# Reading a PH Domain Surface, One Replacement at a Time

R84 is the residue to watch on this target. It is an arginine on a loop, long and positively charged, and it sits beside oily neighbors such as V62, V86 and F102. A binder can approach it with an acid, an aromatic ring or a greasy side chain. The target is a PH domain-containing protein from the root-knot nematode *Meloidogyne javanica*.

Target sequence: MSSLIKEGFIQRYKAGFLISNKWKSNYVVLYSDSTLAFFNNRGDGRPVETIYLKNVVPYTCVGFMCDRMPVRRPSLPQGVAVQRLVGIGMDPQASKVHWILFPSEQIL

The binder is a 91-residue minibinder that meets the target mostly through its helix 2, with help from helix 3.

Starting binder: ESIKELKERLQELIDEQGDDDLEFFVVFFELLMKAQYKEDVEEARRKGGKGSEEKIRRIEERAQRKLKEFLEMLIDYLEEEEREEEERRRQ

A model of the two together, with the target as the first chain:
Amino acid sequence: MSSLIKEGFIQRYKAGFLISNKWKSNYVVLYSDSTLAFFNNRGDGRPVETIYLKNVVPYTCVGFMCDRMPVRRPSLPQGVAVQRLVGIGMDPQASKVHWILFPSEQIL
Amino acid sequence: ESIKELKERLQELIDEQGDDDLEFFVVFFELLMKAQYKEDVEEARRKGGKGSEEKIRRIEERAQRKLKEFLEMLIDYLEEEEREEEERRRQ
Repeated sequence: MSSLIKEGFIQRYKAGFLISNKWKSNYVVLYSDSTLAFFNNRGDGRPVETIYLKNVVPYTCVGFMCDRMPVRRPSLPQGVAVQRLVGIGMDPQASKVHWILFPSEQIL
Repeated sequence: ESIKELKERLQELIDEQGDDDLEFFVVFFELLMKAQYKEDVEEARRKGGKGSEEKIRRIEERAQRKLKEFLEMLIDYLEEEEREEEERRRQ
């Protein structure tokens, strides 16, 4: 049985707007079976994205190691250190990456 | 320095700064490493055969090394932030 380990707000890179690539707040829930569920708002009943982390660990980079991924990482918000960045590649070529920041509350 | 000692030191720094977001990151990373470790060990045991014990040992060493590097990276980052904050207070 899966149980909730941690939850809270993070920033996720959203490239869905053609002329505006920006960091958006998501509420996330981390479960003991390594599921990471993303919600647009706290209290939403259905996640907008779910990642089974154990399947993508080999393609996941943190901090400065994100610069070694086969794709260029996005620009960080002003004042945010790369040490707070995670790139979750969904395959070995990183053809799709979920970029996540564990920021201080100073994300603009 | 052991992983236990690094975690204790990191937690002290996190608590001093009230950095709940970084605490979440640590929990996230530990779970990530645990999940990968369990899968790799289970696969090595399923395949069995000669050398499986050595393969499991290498999996453990790799997992411990990755976790240690992560903890050290965060400690260095937080200590540098603390040093910069002290410099600002003196000015």

In the starting model, the binder's F24 and F28 reached into greasy parts of the target, D19 formed a salt bridge with R84, and E39 formed one with K54. All structures here are computed, and each reported effect rests on a structure prediction model's score for the interface, not on a measurement. Each step below was tried on the best design so far, called the baseline.

## 1. I14A, R58E and Y77F

This step changed three binder residues. I14 in helix 1 and R58 in helix 3 had no steady contact with the target. Y77 in helix 3 lay against the target's A81, Q83 and R84, with a hydrogen bond to R84.

Together, the replacements yielded a binder predicted to grip the target far less firmly than the baseline, which stayed as it was. The model no longer settled on a clear placement for the binder, so there were no new contacts to read. The old contacts don't show which replacement was responsible.

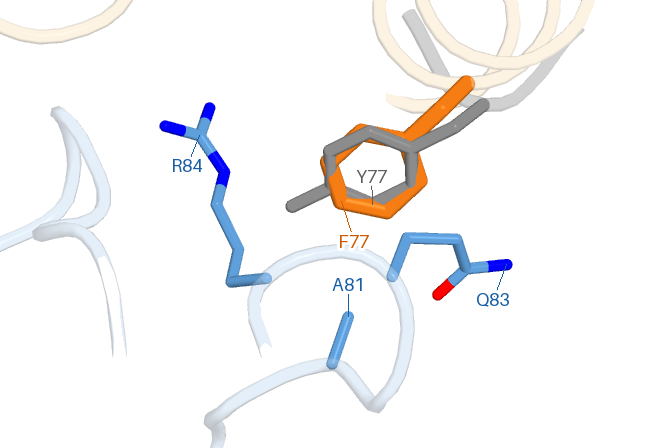
Y77F in the binder, old side chain gray and new one orange, near the target's A81, Q83 and R84 in blue. Dashes in these pictures mark polar contacts in a single prediction; only those that persist from model to model count as bonds in the text.

## 2. F25L

F25 in the binder's helix 2 touched the target's V62, R84, V86 and F102. Here it became leucine, the only change.

What happened to predicted binding with F25L was that it went up, and the replacement joined the baseline. Yet L25 kept only the contact with F102. Leucine is still greasy enough to suit that neighbor, but the contacts don't explain the gain.

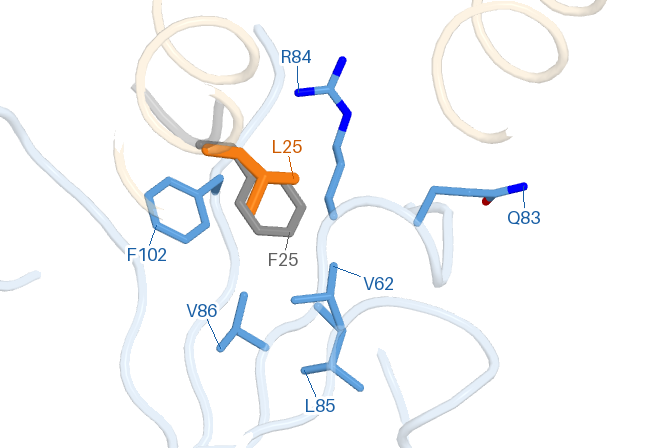
F25L in the binder, with the target's V62, Q83, R84, L85, V86 and F102.

## 3. D21Q, F29Y and K38E

All three positions are in the binder's helix 2. D21 touched the target's P103, F29 touched V62, and K38 had no steady contact.

Once this triple variant was considered, binding was expected to increase relative to the baseline, so all three replacements were carried forward. Q21's side chain made a hydrogen bond to the backbone of the target's F9 and touched F102 and P103. Y29 stayed on V62, and E38 formed a salt bridge with K54. Elsewhere, the binder's E23 gained a salt bridge with K6, while F28 lost F102. Placing a negative charge near K54 probably helped, though the three effects can't be separated.

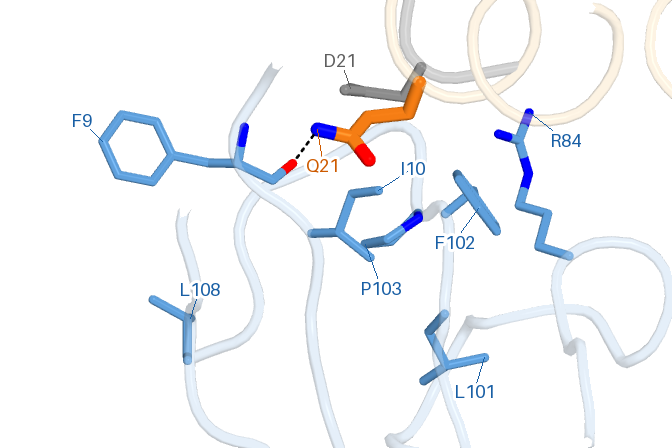
D21Q in the binder, with the target's F9, I10, R84, L101, F102, P103 and L108.

## 4. D20P, Y29Q and L31I

In the binder's helix 2, D20 only grazed the target's K6, Y29 touched V62, and L31 touched L30 and S34.

The predicted annotation for this trio was affinity-neutral, and the baseline stayed put. P20 grazed E105 instead, Q29 made only light contact with V62, and I31 touched I5 and S34. The binder's E23 and V27 also came to rest against K6. Isoleucine is about as large and greasy as leucine, which may be why position 31 adapted easily.

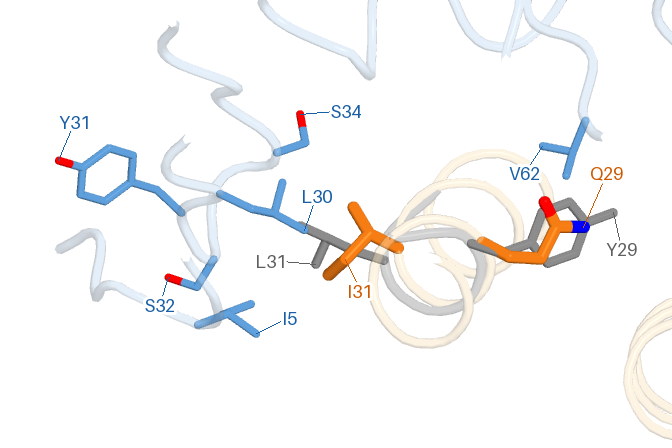
L31I and Y29Q in the binder, with the target's I5, L30, Y31, S32, S34 and V62.

## 5. F24S and V27Y

F24, in the binder's helix 2, had the widest reach of any side chain, touching the target's K6, E7, G8, I10, V28, L30 and F102. V27 lightly brushed I5, K6 and L30.

The comment attached to this pair was that it seemed to hurt binding badly, by prediction, and neither replacement was kept. S24 held on to only K6 and F102, while Y27 touched K6. Serine is small and polar, so it probably left much of the greasy surface uncovered, although V27Y may have contributed.

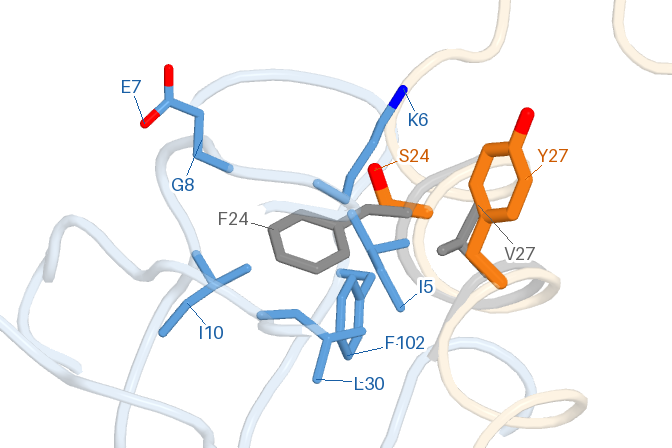
F24S and V27Y in the binder, with the target's I5, K6, E7, G8, I10, L30 and F102.

## 6. A35G

A35 in the binder's helix 2 touched the target's K54. This step replaced it with glycine and changed nothing else.

Against the target, A35G made for a worse binder by prediction, so alanine stayed in the baseline. G35 had no steady contact with the target. Glycine lacks a side chain and tends to loosen helices, and either property could account for the loss.

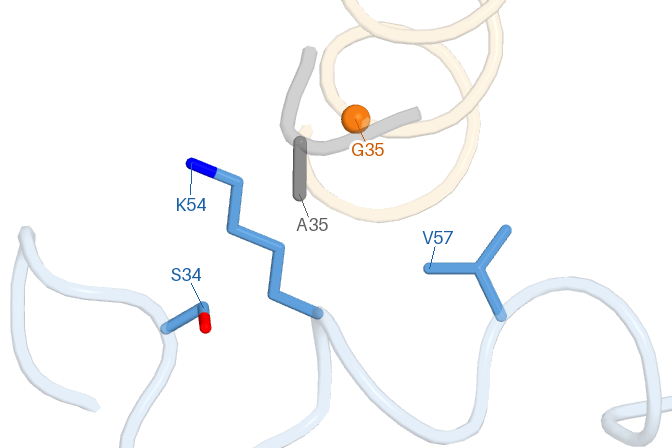
A35G in the binder, with the target's S34, K54 and V57.

## 7. L31N and E39V

In the binder's helix 2, L31 touched the target's L30 and S34. E39, by now, had no steady contact.

The pair yielded a binder predicted to grip the target more firmly than the baseline, and both replacements were carried forward. N31 kept L30, and V39 touched K54. The binder's V27 now rested on K6, E38 lay against K54 as well as pairing with it, and F28 gained L36 but lost T60. Valine may suit the carbon chain of K54 while E38 answers its charge, but the gain can't be assigned to either replacement.

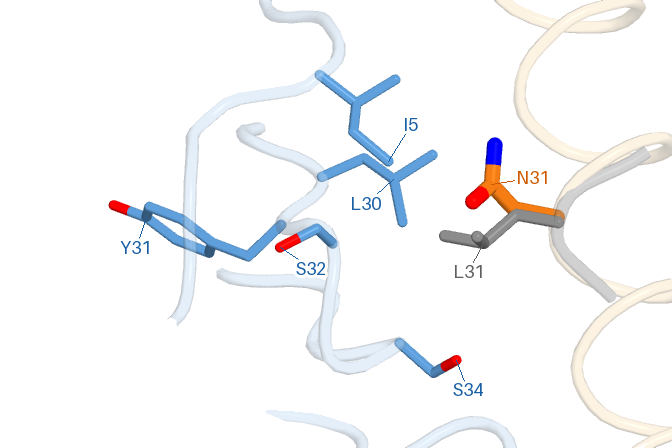
L31N in the binder, with the target's I5, L30, Y31, S32 and S34.

## 8. V27T and R88A

V27 in the binder's helix 2 touched the target's K6. R88, near the end of helix 3, had no steady contact.

What happened to predicted binding with this pair was that it stayed put, as did the baseline. T27 still touched K6, and A88 remained clear of the target. Threonine is close to valine in size, which probably let it fill the same role.

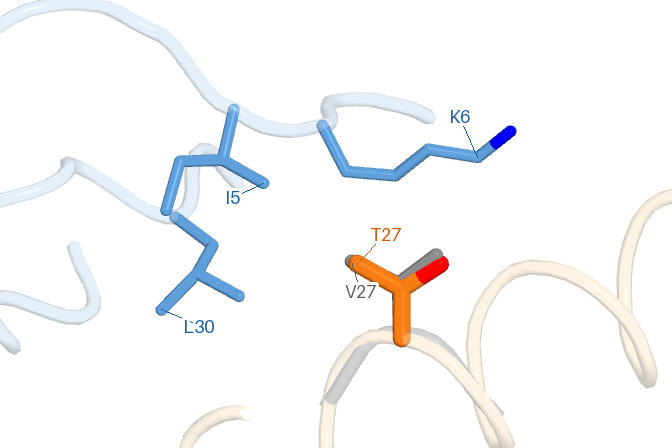
V27T in the binder, with the target's I5, K6 and L30.

## 9. Q21V, F24Q and N31L

The binder's Q21 made a hydrogen bond to the backbone of the target's F9 and touched I10, F102 and P103. F24 covered K6, E7, G8, I10, V28 and F102, and N31 touched L30.

Once this variant was considered, binding was expected to decrease greatly relative to the baseline, which was left unchanged. V21 kept F102 and P103, Q24 kept only K6, G8 and F102, and L31 touched I5, L30 and S34. The binder's F28 also gained F102. A polar glutamine is probably a poor match for greasy I10 and V28, but three replacements came together.

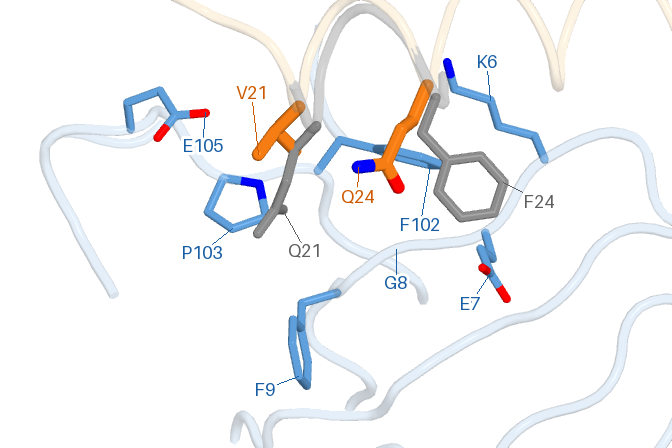
F24Q and Q21V in the binder, with the target's K6, E7, G8, F9, F102, P103 and E105.

## 10. L74P

L74 in the binder's helix 3 only grazed the target's Q83. Proline replaced it, with no other change.

The predicted annotation for L74P was affinity-reducing, so leucine remained. P74 had no steady contact, and the damage spread: the binder's L22 lost R84, while Y77 lost Q83 and its hydrogen bond to R84. Proline disrupts helices, so the likely cause is a disturbed helix 3 rather than one missing contact.

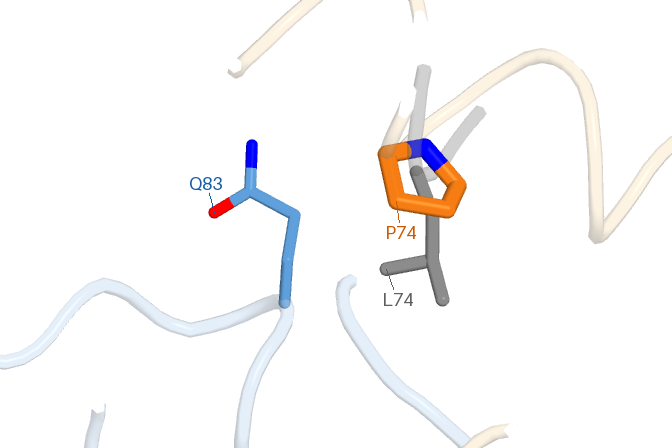
L74P in the binder, with the target's Q83.

## 11. Y29T

Y29 in the binder's helix 2 touched the target's V62. This step tested threonine there alone.

The comment attached to Y29T was that it seemed not to matter for binding, as predicted, and tyrosine stayed in the baseline. T29 only skimmed V62. The binder's N31 gained contact and a hydrogen bond with S34, while A35 lost K54 and F70 lost V62. The new polar contact may have offset the losses.

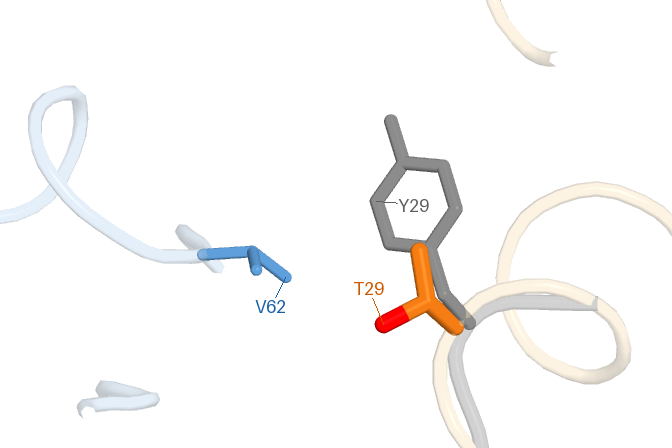
Y29T in the binder, with the target's V62.

## 12. V27I and Y77F

The binder's V27 touched the target's K6. Y77 lay against A81, Q83 and R84 and made a hydrogen bond to R84.

Against the target, this pair made for an unchanged binder by prediction, and the baseline stood. I27 kept K6, and F77 kept all three neighbors without the hydrogen bond. The aromatic ring probably matters more here than the hydroxyl group. This also makes Y77F a less likely sole cause of the collapse in step 1.

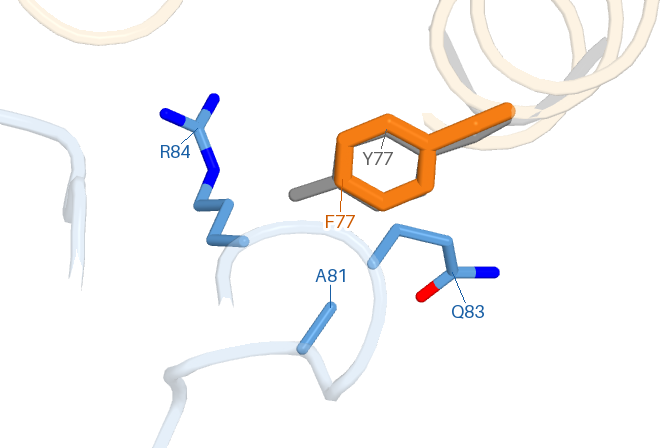
Y77F in the binder, with the target's A81, Q83 and R84.

## 13. Q21G, L25F and K34E

All three are in the binder's helix 2. Q21 held the backbone of the target's F9 and touched I10, F102 and P103. L25 touched F102, and K34 grazed S32.

The trio yielded a binder predicted to grip the target just as firmly as the baseline, which was kept. G21 only skimmed F102 and P103, F25 touched V62, R84, V86 and F102, and E34 had no steady contact. The binder's F28 gained F102 and L32 gained L53, but E23 lost its salt bridge with K6. Phenylalanine's broader greasy contact may have balanced what glycine gave up.

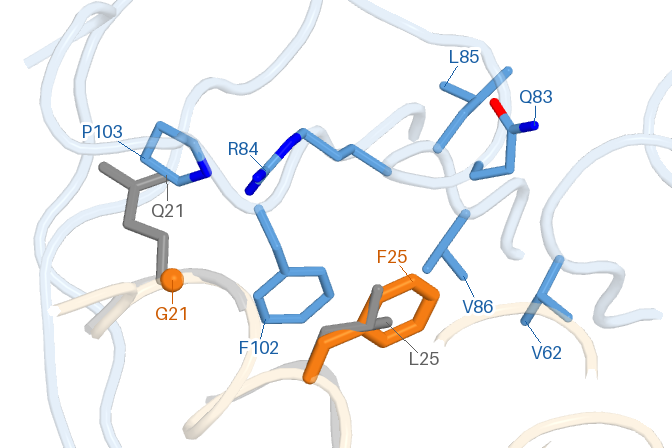
L25F and Q21G in the binder, with the target's V62, Q83, R84, L85, V86, F102 and P103.

## 14. Q21V

This step changed only Q21, with its hydrogen bond to the backbone of the target's F9 and its contacts with I10, F102 and P103.

What happened to predicted binding with Q21V was that it held level, and glutamine stayed in the baseline. V21 kept F102 and P103 but lost the hydrogen bond and I10, and the binder's E23 lost its salt bridge with K6. Greasy valine probably suits F102 and P103 well enough to compensate. On its own, then, Q21V does not account for the large drop in step 9.

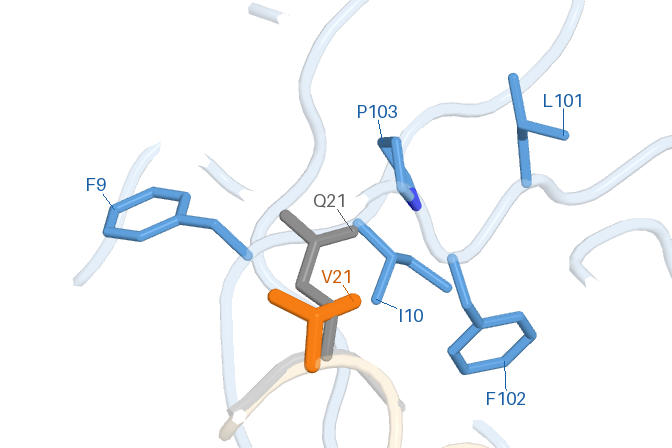
Q21V in the binder, with the target's F9, I10, L101, F102 and P103.

## 15. F28N, Y29F and E38N

In the binder's helix 2, F28 touched the target's L36, L53, V86 and I88. Y29 touched V62, and E38 both lay against K54 and formed a salt bridge with it.

Once this variant was considered, binding was expected to decrease greatly relative to the baseline, and none of the three was kept. The model gave no dependable placement, so new contacts can't be described. Polar asparagine is a likely misfit among the greasy residues around position 28, though losing E38's charge may also have hurt.

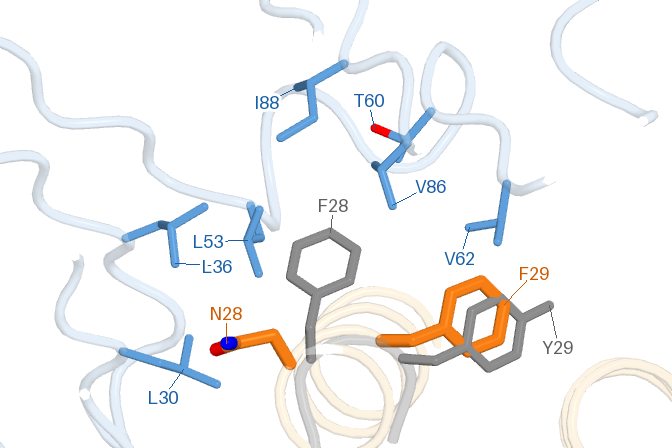
F28N and Y29F in the binder, laid onto the earlier design's pose, with the target's L30, L36, L53, T60, V62, V86 and I88.

## 16. L22M and Y77F

The binder's L22 touched the target's R84. Y77 touched A81, Q83 and R84 and made a hydrogen bond to R84.

The predicted annotation for this pair was affinity-neutral, and the baseline did not change. M22 stayed on R84, F77 kept its three neighbors, and the binder's E81 gained a salt bridge with R84. Methionine is greasy and similar in size to leucine, which probably made that exchange easy.

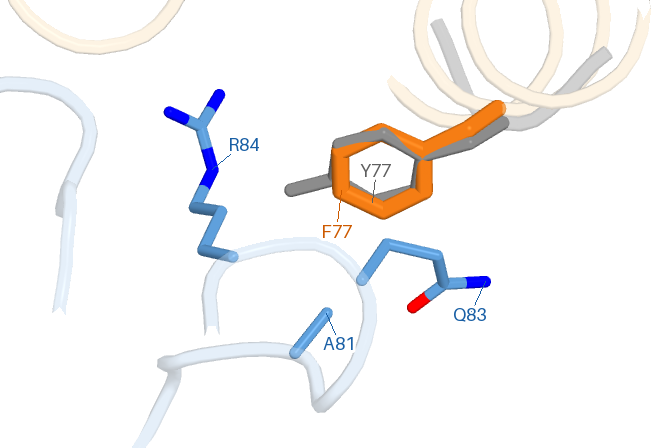
Y77F in the binder, with the target's A81, Q83 and R84.

## 17. G51D and Y77L

G51, in a binder loop, had no steady contact with the target. Y77 again touched A81, Q83 and R84, with its hydrogen bond to R84.

The comment attached to this pair was that it seemed not to matter for binding, as predicted, so the baseline stayed. D51 remained clear of the target, and L77 kept only Q83. The binder's E81 gained a salt bridge with R84, and N31 gained a hydrogen bond to S34. These polar contacts may have made up for the lost ring.

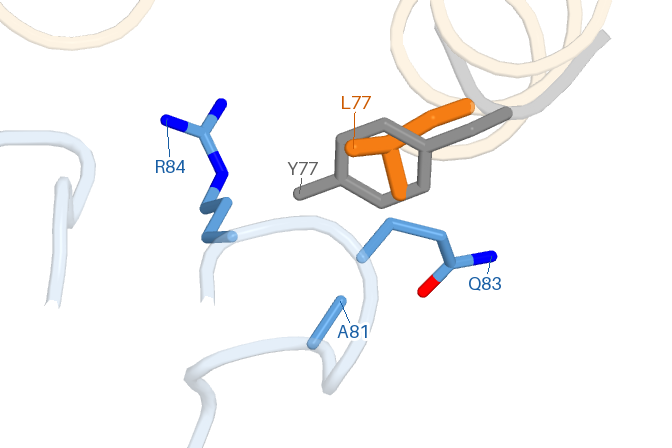
Y77L in the binder, with the target's A81, Q83 and R84.

## 18. L32H, E38Y and L74E

The binder's L32 touched the target's V57 and T60, E38 paired with K54 and lay against it, and L74 grazed Q83.

Against the target, this trio made for a worse binder by prediction, and the baseline stood. H32 kept V57 and T60, Y38 had no steady contact, and E74 grazed Q83 and R84. The binder's L25 gained R84 and M73 gained F64, but F28 lost L36, and A35 and V39 both lost K54. Uncharged tyrosine can't replace glutamate's salt bridge, which is a probable part of the loss.

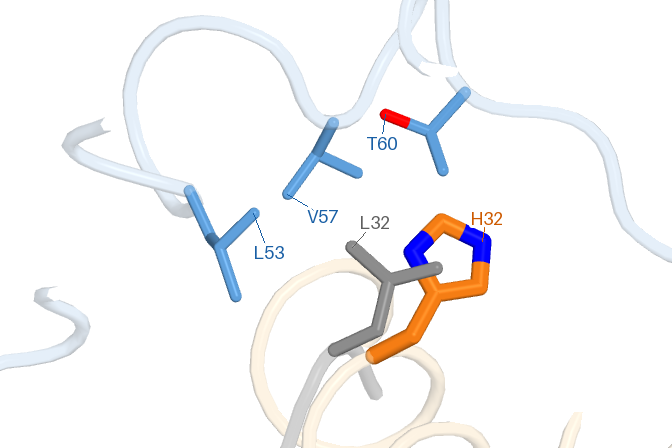
L32H in the binder, with the target's L53, V57 and T60.

## The best design

The best design carries F25L, D21Q, F29Y, K38E, L31N and E39V, and is predicted to bind far better than the starting binder.

Final binder: ESIKELKERLQELIDEQGDDQLEFLVVFYENLMKAQYEVDVEEARRKGGKGSEEKIRRIEERAQRKLKEFLEMLIDYLEEEEREEEERRRQ

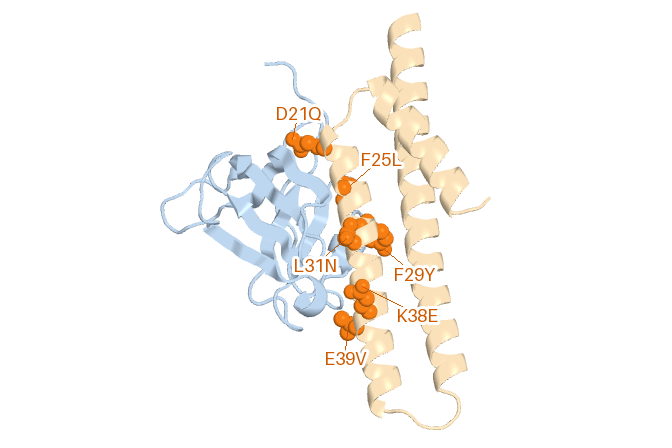
The whole final complex, target pale blue and binder pale orange, with the side chains that differ from the start as orange spheres.

## What this target wants from a binder

The predictions favor a helix 2 with large aromatic residues at 24 and 28. F24 covers the target's K6, G8, I10, V28 and F102, while F28 sits among L36, L53, V86 and I88. Small or polar replacements at these positions appeared only in variants that fell sharply, always alongside other changes. Keeping both phenylalanines is the safer choice.

Near K54, the predictions favor a glutamate at 38. It arrived with a gain, and both variants that removed it did worse, though never alone. Valine at 39 may complement it. Alanine at 35 has firmer support, since glycine hurt by itself. Its contact with K54 may not be the whole reason, because that contact also vanished in step 11 without a predicted cost.

Other positions look forgiving. Position 21 accepted valine, position 29 accepted threonine, and position 27 accepted threonine or isoleucine in paired changes. At 25, leucine beat phenylalanine early on, but phenylalanine was tolerated later in a mixed variant. Near R84, position 77 accepted phenylalanine or leucine alongside other changes, so the tyrosine's hydrogen bond seems dispensable.

What to avoid is clearest in the helices themselves: glycine at 35 and proline at 74 each lowered predicted binding alone. The broader lesson is to keep the helices intact, fill the greasy surface, and answer K54 with negative charge. Counting contacts is not enough, since F25L improved the prediction while touching less of the target.